Client: The target is a rhodanese domain from Bacteriovoracales, and the binder is a nanobody.

Target sequence: MHKVSSKEIAKDLAQGKIILIDVREKDEIQAGMIKDAHWFALSKFKANPSWKEEFKKLTKGKEILLYCRSGARSGRVKEILEKEGISAKNIGGYMHLKDQLPTTK

Starting nanobody, with both chains numbered sequentially: QVQLQESGGGLVQSGGSLRLSCAASRNISDFIRVGWYRQAPGNQRELVASIYLFGSTNYVDSVKGRFTISRDIAENTVYLQMNSLNPEDTAVYYCKGWMFSGGLLELYWGKGTQVTVSS

Modelled complex:
Amino acid sequence: MHKVSSKEIAKDLAQGKIILIDVREKDEIQAGMIKDAHWFALSKFKANPSWKEEFKKLTKGKEILLYCRSGARSGRVKEILEKEGISAKNIGGYMHLKDQLPTTK
Amino acid sequence: QVQLQESGGGLVQSGGSLRLSCAASRNISDFIRVGWYRQAPGNQRELVASIYLFGSTNYVDSVKGRFTISRDIAENTVYLQMNSLNPEDTAVYYCKGWMFSGGLLELYWGKGTQVTVSS
């Protein structure tokens, strides 16, 4: 069951139709990320004035899924993106996702 | 329990059209992806078309230009419009979707609907 779900998501990521964004901070991602996720920390949305251009380049042509540790920060990122006209889905927290999807260190 | 139910299959002559429906028992806007798959006798089930959360679509080459996947969120239904059908399109057609619900990955399959294209 878990393995089948992992293969479906990996296929979608490899096809370039969705992109999974980890919005946790650097010290958190060093202990692991969801495999094939792209790191773009919540702090970059607040501190980097060019985040919009960088983020749009990263996510061009893809539907955006967001996660953080628990889902709260990814919810805030979703709100930031929506104010800029960018659709995204908050899929929750790493703590649950790591049990369902492959991870990397 | 979320259920997916296909309908709209049947017998059609070559060159004809059918519209398949995949009705969901819960909000289809929660699905990250809904796909149509087909399985001819003796073959593996293969993906035909997908529609993603924000409306992006994907098709296998053999159906591009002939099939259109779409959805009606108010009706909780995903459609497959199949035009210019030929006998090689004969198969059982299944819908499948996946979503995150409460932080958990959930997969749902329909039971299938038969499409038969006569020459």
């Amino acid at each position: 069951m878990h393995k089948v779900s992992s293969k479906e998501i990996a296929k979608d990521l490899a096809q370039g139709k969705i992109i999974l964004i980890d919005v946790r901070e650097k010290d958190e991602i060093q202990a692991g990320m969801i495999k094939d996720a792209h790191w773009f920390a919540l702090s970059k949305f607040k501190a980097n004035p060019s985040w919009k251009e960088e983020f749009k380049k990263l996510t061009k042509g893809k539907e955006i899924l967001l996660y953080c540790r628990s889902g709260a920060r990814s919810g805030r990122v979703k709100e930031i993106l929506e104010k800029e006209g960018i659709s995204a889905k908050n899929i929750g927290g790493y703590m649950h996702l790591k049990d369902q999807l492959p991870t990397t260190k | 329990q979320v259920q997916l139910q296909e309908s709209g299959g049947g017998l059609v002559q070559s060159g004809g059209s059918l519209r398949l429906s995949c009705a969901a028992s819960r909000n289809i806007s929660d699905f990250i992806r809904v796909g149509w798959y087909r399985q001819a006798p003796g073959n593996q089930r293969e993906l035909v078309a997908s529609i993603y959360l924000f409306g992006s679509t994907n098709y296998v080459d053999s159906v591009k230009g002939r099939f259109t996947i779409s959805r009606d969120i108010a009706e909780n239904t995903v459609y497959l419009q199949m035009n210019s059908l030929n006998p090689e399109d004969t198969a059982v057609y299944y819908c499948k979707g996946w979503m995150f619900s409460g932080g958990l990955l959930e997969l749902y399959w329909g039971k299938g609907t038969q499409v038969t294209v006569s020459s």

Consultant: The structures and the binding outcomes discussed here are all computed, not measured.

Client: The first candidate combines Tyr52Asn and Phe54Tyr, both in the binder's CDR2. Tyr52 hydrogen-bonds to target Asp12 and packs against Asp12, Lys17 and Ile18. Phe54 packs on target Glu63, Ser87 and Ala88, and its backbone hydrogen-bonds to Glu63. Does this pair improve binding to the target?

Consultant: No, it is predicted to make binding much worse. The model finds no reliable placement, so there are no new contacts to read. Asn52 gives up an aromatic ring, which may matter, but the two edits can't be separated.

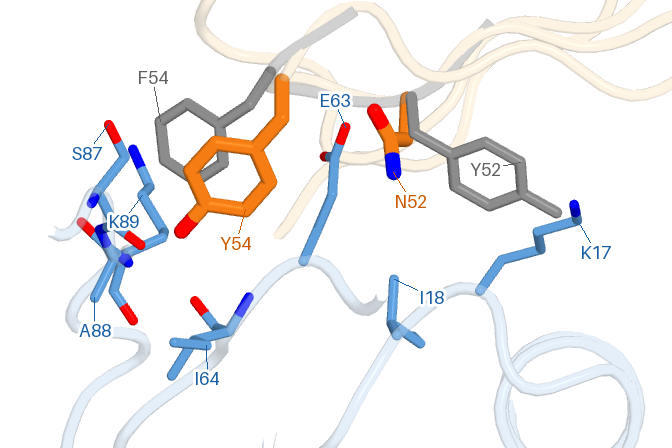
Binder edits Tyr52Asn and Phe54Tyr laid onto the earlier design's pose, with old side chains gray, new ones orange, and target residues including Lys17, Glu63 and Ala88 blue. Each close-up shows one of several predicted models, with close polar atoms joined by dashes; the text follows the consensus of the predictions, so the two can differ.

Client: The next candidate has Arg33Lys in CDR1 and Phe54Asp in CDR2. Arg33 forms salt bridges with target Glu8 and Asp12; Phe54 has the contacts just described. Say what this does to the interaction with the target.

Consultant: It loosens the interaction severely, by prediction, and again no dependable pose emerges. Lys33 keeps the positive charge, while Asp54 would bring a negative charge close to target Glu63. That repulsion is a plausible cause, not an isolated one.

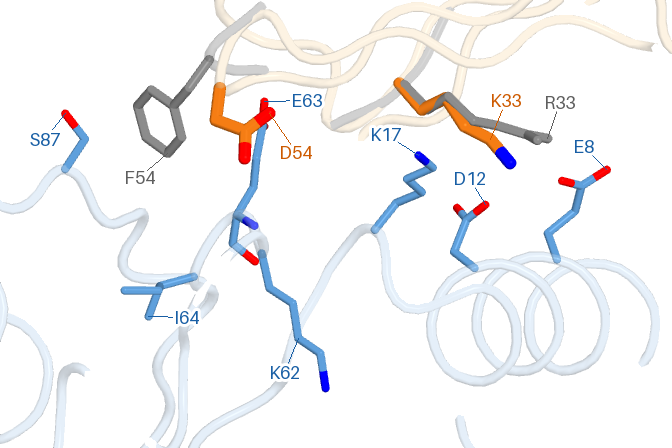
Binder edits Arg33Lys and Phe54Asp laid onto the earlier design's pose, near target Glu8, Asp12 and Glu63.

Client: Hey, Tyr52Thr with Ser56Gly, both in CDR2: good idea or bad idea for binding? Tyr52 holds Asp12, Lys17 and Ile18 on the target, and Ser56 hydrogen-bonds to Glu63 through both backbone and side chain.

Consultant: Bad idea; predicted binding drops a long way, and the model can't settle the complex. Thr52 lacks the ring and Gly56 has no side chain to offer Glu63, so either loss could contribute.

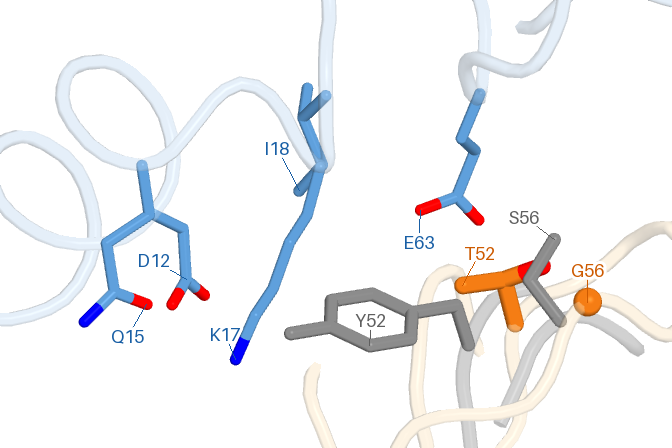
Binder edits Tyr52Thr and Ser56Gly near target Asp12, Lys17, Ile18 and Glu63.

Client: What is the expected affinity change for Tyr52Trp plus Leu107Ile? Tyr52 is the same CDR2 residue, while Leu107, late in CDR3, only grazes target Val4 and Ser5.

Consultant: A large decrease. Trp52 keeps the hydrogen bond to Asp12 and the packing on Asp12 and Ile18, but loses Lys17. Ile107 now packs on Val4. Elsewhere, binder Ile32 leaves target Leu65 and Trp98 leaves Ile18. Trp's extra bulk may disturb the fit, though these contacts don't fully explain so big a drop.

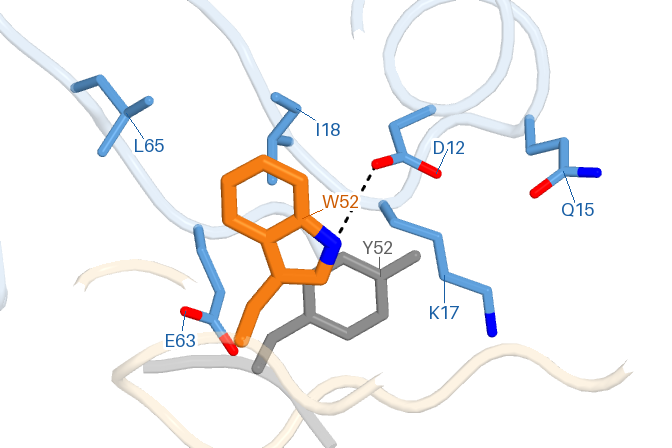
Binder edit Tyr52Trp near target Asp12, Lys17, Ile18 and Leu65.

Client: Does Tyr52His with Leu105Ser improve binding to the target? Leu105, in CDR3, packs on target Ile9, and its backbone hydrogen-bonds to Gln100.

Consultant: No, the prediction is much worse binding, with no trustworthy pose. Ser105 is small and polar where Leu105 met a greasy isoleucine, and His52 is more polar than tyrosine. Either may hurt; the candidate doesn't say which.

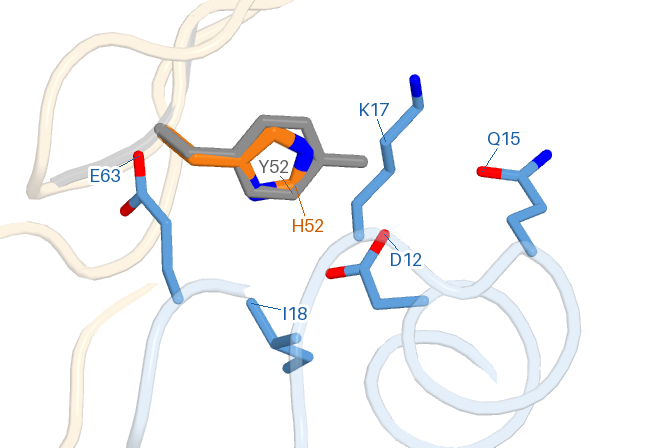
Binder edit Tyr52His laid onto the earlier design's pose, near target Asp12, Lys17 and Ile18.

Client: Say what Ile32Glu and Asn58Tyr do to the interaction. Ile32, in CDR1, packs on target Leu65; Asn58, in CDR2, packs on Lys17.

Consultant: They are predicted to loosen it drastically, leaving no clear binding pose. Glu32 sets a charge against hydrophobic Leu65, a likely mismatch, but Tyr58 could share the blame.

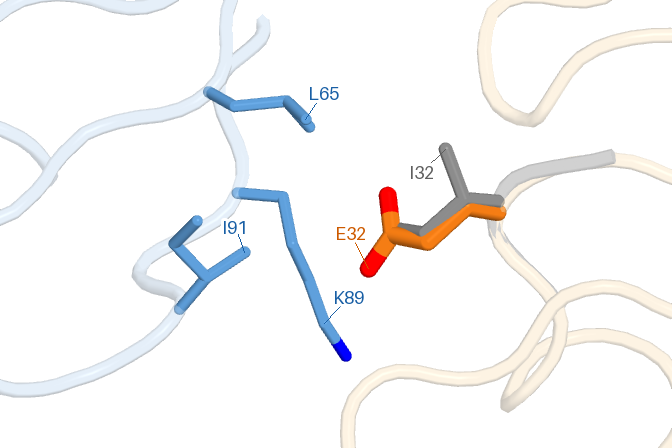
Binder edit Ile32Glu laid onto the earlier design's pose, near target Leu65, Lys89 and Ile91.

Client: Hey, Phe100Leu plus Leu105Tyr, both in CDR3: good idea or bad idea? Phe100 packs on target Ile91 and Leu97; Leu105 has its Ile9 and Gln100 contacts.

Consultant: Neither, really; predicted binding holds steady, and the starting design stays the best so far. The binder shifts on the target. Leu100 now packs on Leu65, Lys89 and Ile91. Tyr105 packs on Glu8, Ile9 and Asp12, hydrogen-bonds to Asp12, and pairs backbone to backbone with Ser5. In exchange, Ile32 loses Leu65, Tyr52 loses Ile18, and the Gly55 backbone loses Glu63. Gains and losses probably cancel.

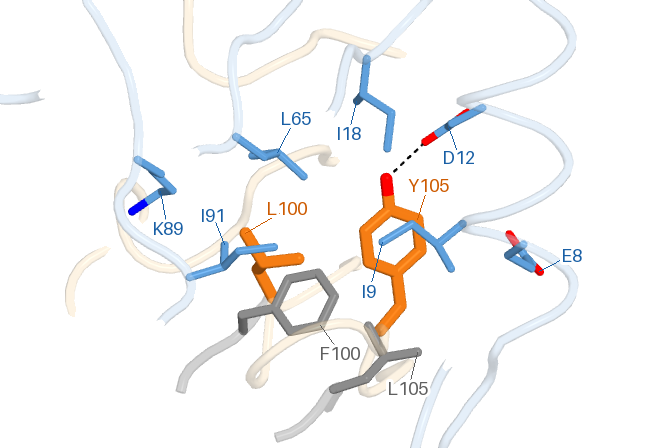
Binder edits Phe100Leu and Leu105Tyr, with the old binder laid onto the new pose, near target Glu8, Asp12, Leu65 and Ile91.

Client: What is the expected affinity change for Phe54Gln with Leu107Met? Phe54 packs on Glu63, Ser87 and Ala88; Leu107 makes only slight contact.

Consultant: A decrease. Gln54 keeps its backbone hydrogen bond and packing at Glu63 but loses Ser87 and Ala88. The neighboring Gly55 and Ser56 also lose their hydrogen bonds to Glu63. Met107 merely brushes target Met1. Swapping an aromatic for a polar side chain may be what unsettles this loop.

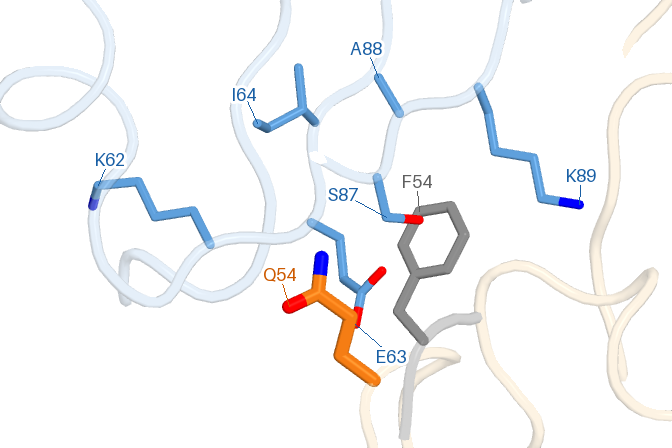
Binder edit Phe54Gln near target Glu63, Ser87 and Ala88.

Client: Does Ile32Thr with Asn58Val improve binding? Ile32 sits on target Leu65, and Asn58 on Lys17.

Consultant: No, it is predicted to make binding worse. Thr32 trades Leu65 for Lys89, while Val58 stays on Lys17. Binder Trp98 also loses Ile18, though Leu104 gains Gln100. Thr32 is smaller and more polar, which may suit Leu65 less well.

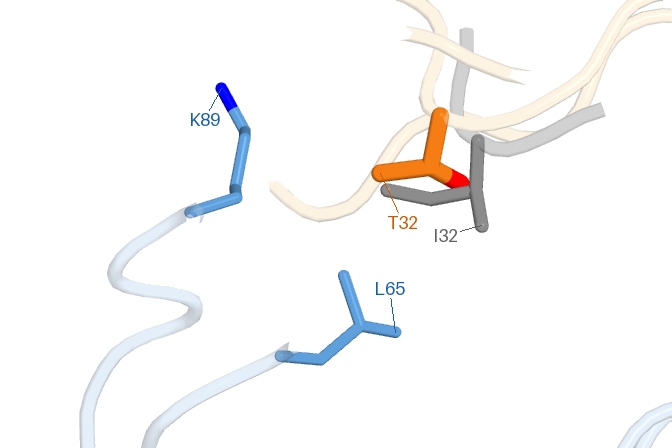
Binder edit Ile32Thr near target Leu65 and Lys89.

Client: Say what Trp98Tyr and Leu105Met, both in CDR3, do to the interaction. Trp98 packs on target Ile9 and Ile18 and hydrogen-bonds to Asp12; Leu105 packs on Ile9, with its backbone bonded to Gln100.

Consultant: They are predicted to tighten it, so Tyr98 and Met105 carry forward in the best design so far. Tyr98 keeps Ile9 and the Asp12 hydrogen bond, swapping Ile18 for Glu8. Met105 keeps both old contacts and adds Ser5. Asn58 gains a hydrogen bond to Lys17. Tyrosine's mix of ring and hydroxyl plausibly suits this mixed surface, but the credit belongs to the pair.

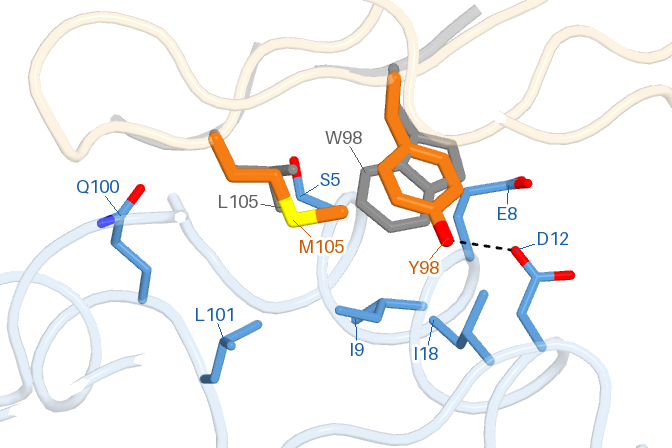
Binder edits Trp98Tyr and Leu105Met near target Ser5, Glu8, Ile9, Asp12 and Gln100.

Client: Hey, Ile32Arg with Arg33His, both in CDR1: good idea or bad idea? Ile32 packs on Leu65, and Arg33 has salt bridges to Glu8 and Asp12.

Consultant: Bad idea; predicted binding falls sharply and no convincing pose remains. Arg32 places a charge by Leu65, and His33 is a weaker partner for two acids. Both are reasonable suspects.

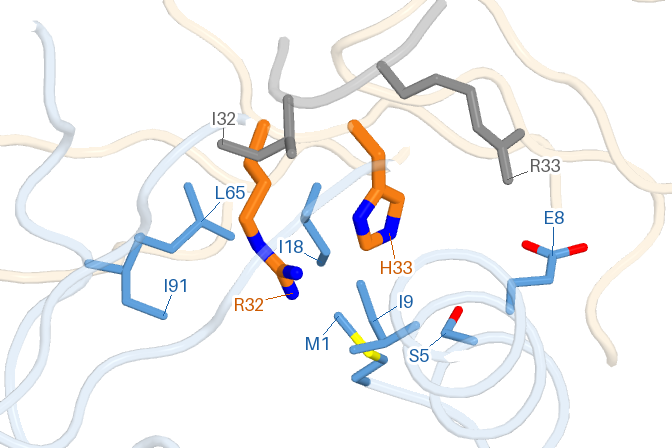
Binder edits Ile32Arg and Arg33His near target Glu8, Ile9 and Leu65.

Client: What is the expected affinity change for Tyr52Phe plus Ser56Thr in CDR2? In the best design so far, Tyr52 hydrogen-bonds to Asp12 and packs on Asp12, Lys17, Ile18 and Glu63. Ser56 hydrogen-bonds to Glu63 through backbone and side chain.

Consultant: An increase, so Phe52 and Thr56 join Tyr98 and Met105 in the best design so far. Phe52 loses the Asp12 hydrogen bond but keeps all the packing. Thr56 keeps both bonds and adds packing on Glu63. Asn58 switches its hydrogen bond from Lys17 to Gln15. Threonine's extra methyl may help, but the two edits aren't tested apart.

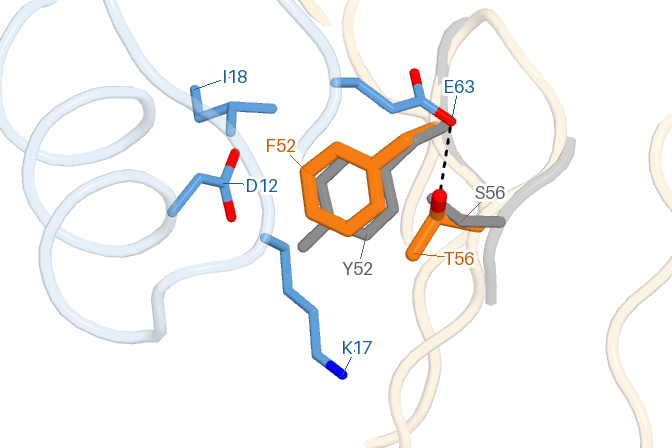
Binder edits Tyr52Phe and Ser56Thr near target Asp12, Lys17, Ile18 and Glu63.

Client: Does Leu53Phe with Gly103Glu improve binding? Leu53, in CDR2, packs on target Lys89 and bonds to Glu63 through its backbone. Gly103, in CDR3, has a backbone hydrogen bond to Gln100.

Consultant: No, worse binding is predicted. Yet Phe53 and Glu103 keep those contacts, Glu103 adds packing on His96, and Ile32 reaches Lys89. The contacts don't explain the loss.

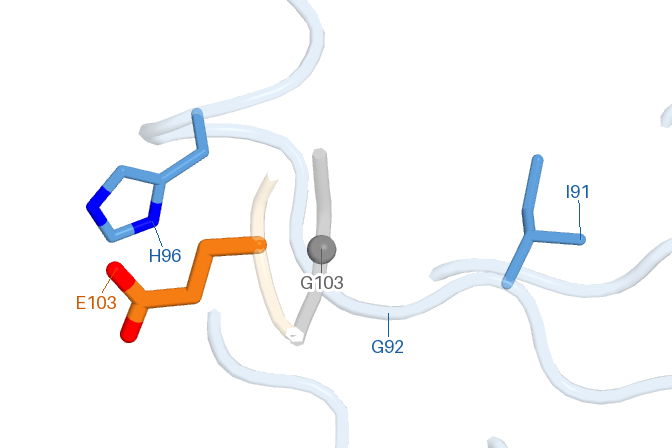
Binder edit Gly103Glu near target Ile91, Gly92 and His96.

Client: Say what Phe54Tyr and Thr56Arg do to the interaction. Phe54 packs on Glu63, Ser87 and Ala88; Thr56 packs on Glu63 and hydrogen-bonds to it through backbone and side chain.

Consultant: They are predicted to loosen it badly. Tyr54 keeps every old contact, and its side chain adds a hydrogen bond to the backbone of Ala88. Arg56 keeps its backbone bond to Glu63 but loses the side-chain one, reaching instead to the backbones of Lys17 and Gly61. It also packs on Lys17, and that meeting of positive charges is the likelier problem. A new salt bridge from binder Asp30 to Lys89 doesn't rescue it.

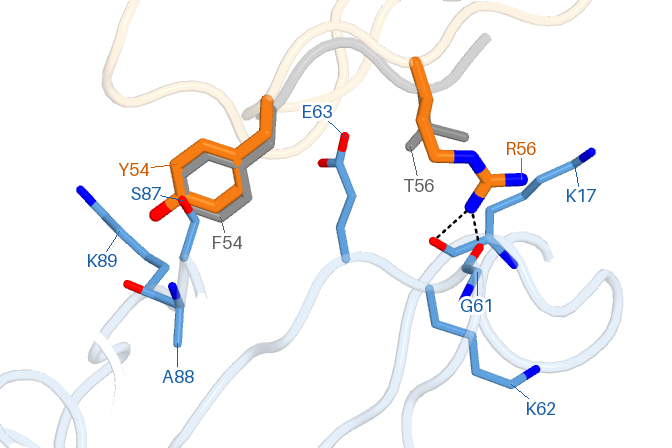
Binder edits Phe54Tyr and Thr56Arg near target Lys17, Gly61, Glu63 and Ala88.

Client: Hey, Phe54Met with Leu107Ile: good idea or bad idea? Phe54 has the same three packing partners, and Leu107 now packs on target Glu8.

Consultant: Bad idea; a steep drop is predicted. Met54 holds Glu63 but loses Ser87 and Ala88, and Gly55 and Thr56 lose their hydrogen bonds to Glu63. Ile107 has no steady contact. New contacts from Ser29 and Ile32 to Lys89, and from Gly103 to Ile91, don't compensate. Losing the flat ring may loosen the loop.

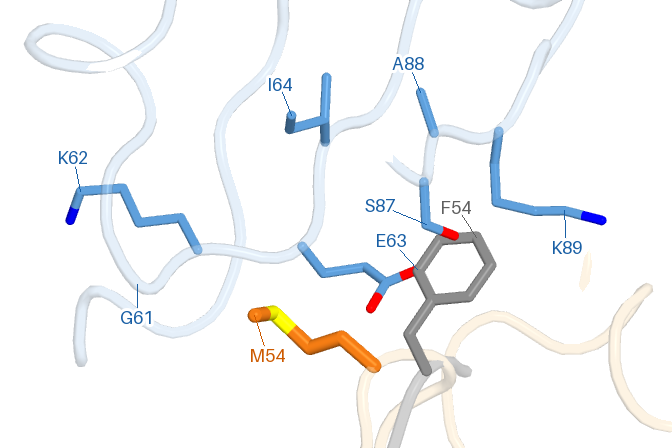
Binder edit Phe54Met near target Glu63, Ser87, Ala88 and Lys89.

Client: What is the expected affinity change for Tyr98Arg plus Gly102Gln in CDR3? Tyr98 packs on Glu8, Ile9 and Asp12 and hydrogen-bonds to Asp12; Gly102 just touches His96.

Consultant: A large decrease. Arg98 gains a salt bridge with Glu8 and stays on Ile9, but loses Asp12. Gln102 makes only light contacts around Ile91 to His96. Losing tyrosine's ring may cost more than the new charge pair returns, though the contacts alone don't account for the size of the fall.

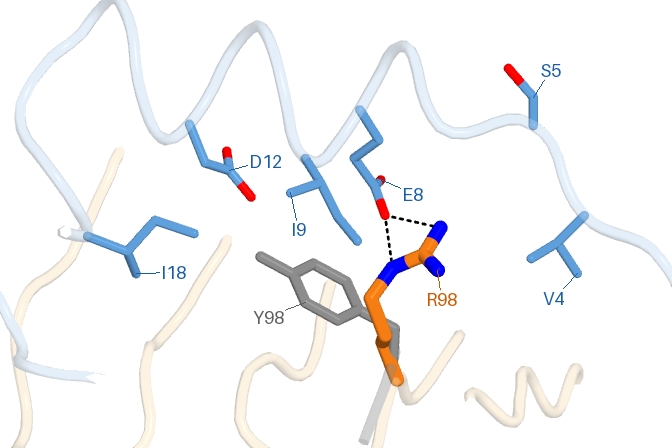
Binder edit Tyr98Arg near target Glu8, Ile9 and Asp12.

Client: Does Phe54Leu with Gly103Ala improve binding? Phe54 packs on Glu63, Ser87 and Ala88, and the Gly103 backbone bonds to Gln100.

Consultant: No, binding is predicted to be far worse. Leu54 keeps Glu63 but loses Ser87 and Ala88, and the Gly55 and Thr56 hydrogen bonds to Glu63 vanish too. Ala103 keeps its bond and adds packing on His96 and Leu97. Leucine is greasy but not aromatic, so the missing ring is again a fair suspect.

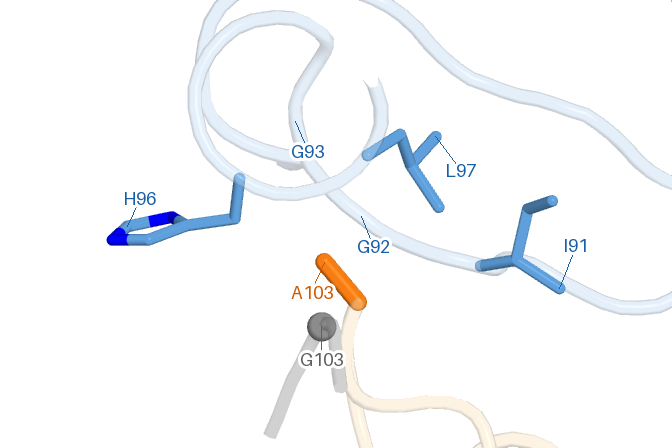
Binder edit Gly103Ala near target Ile91, His96 and Leu97.

Client: Say what Ile32Met and Phe100Trp do to the interaction. Ile32 packs on Leu65; Phe100 packs on Ile9, Ile91 and Leu97.

Consultant: They are predicted to loosen it greatly. Met32 keeps Leu65 and adds Lys89; Trp100 swaps Ile9 for Gln100. Binder Tyr37 loses its hydrogen bond to Glu8, and Asn58 loses Gln15. Trp's greater bulk may force these changes, but that remains a guess.

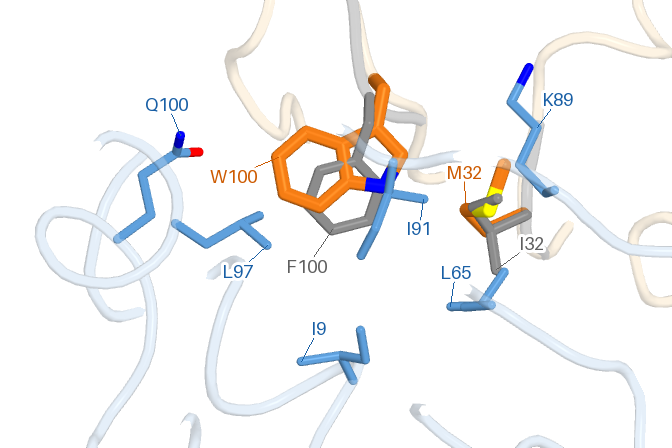
Binder edits Ile32Met and Phe100Trp near target Ile9, Leu65, Ile91 and Gln100.

Client: Which design is the overall best?

Consultant: The one carrying Trp98Tyr, Leu105Met, Tyr52Phe and Ser56Thr, predicted to bind far better than the start.

Final nanobody: QVQLQESGGGLVQSGGSLRLSCAASRNISDFIRVGWYRQAPGNQRELVASIFLFGTTNYVDSVKGRFTISRDIAENTVYLQMNSLNPEDTAVYYCKGYMFSGGLMELYWGKGTQVTVSS

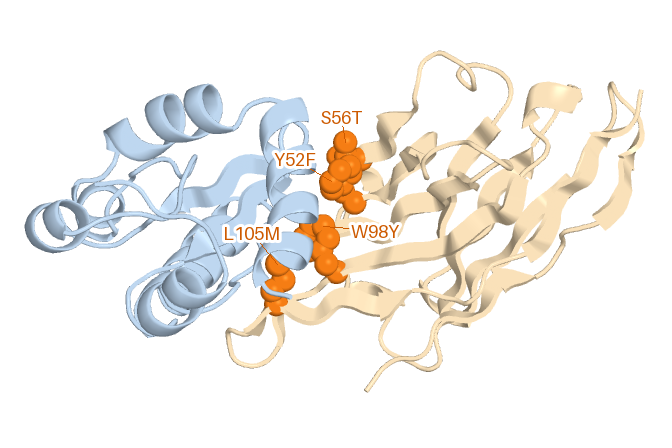
The whole final complex, target pale blue and binder pale orange, with the side chains that differ from the start as orange spheres.

Client: So what does this target want from a binder?

Consultant: The predictions favor an aromatic residue at binder position 52, over target Asp12, Lys17 and Ile18. Phe serves in the best design; Asn, Thr, His and Trp all appear in much weaker candidates. At 54 they favor Phe: Gln, Met and Leu each lose Ser87 and Ala88, along with neighboring bonds to Glu63. Tyr54 keeps its contacts in one failed candidate, so its own effect stays open.

At 56, a small hydroxyl side chain suits Glu63; avoid Gly, and avoid Arg beside Lys17. Arg33 answers the acids Glu8 and Asp12, and both Lys and His appear in failures. Tyr98 serves the same acidic patch.

Hydrophobic side chains fit at 32, 100 and 105, against Leu65, Ile91 with Leu97, and Ile9. Charge at 32 looks risky, as does Ser at 105. Keeping Asn58, Gly103 and Leu107 is the cautious choice, since no candidate that changes them improves. Nearly all these edits come in pairs, so each single-position lesson is a lead rather than a proof.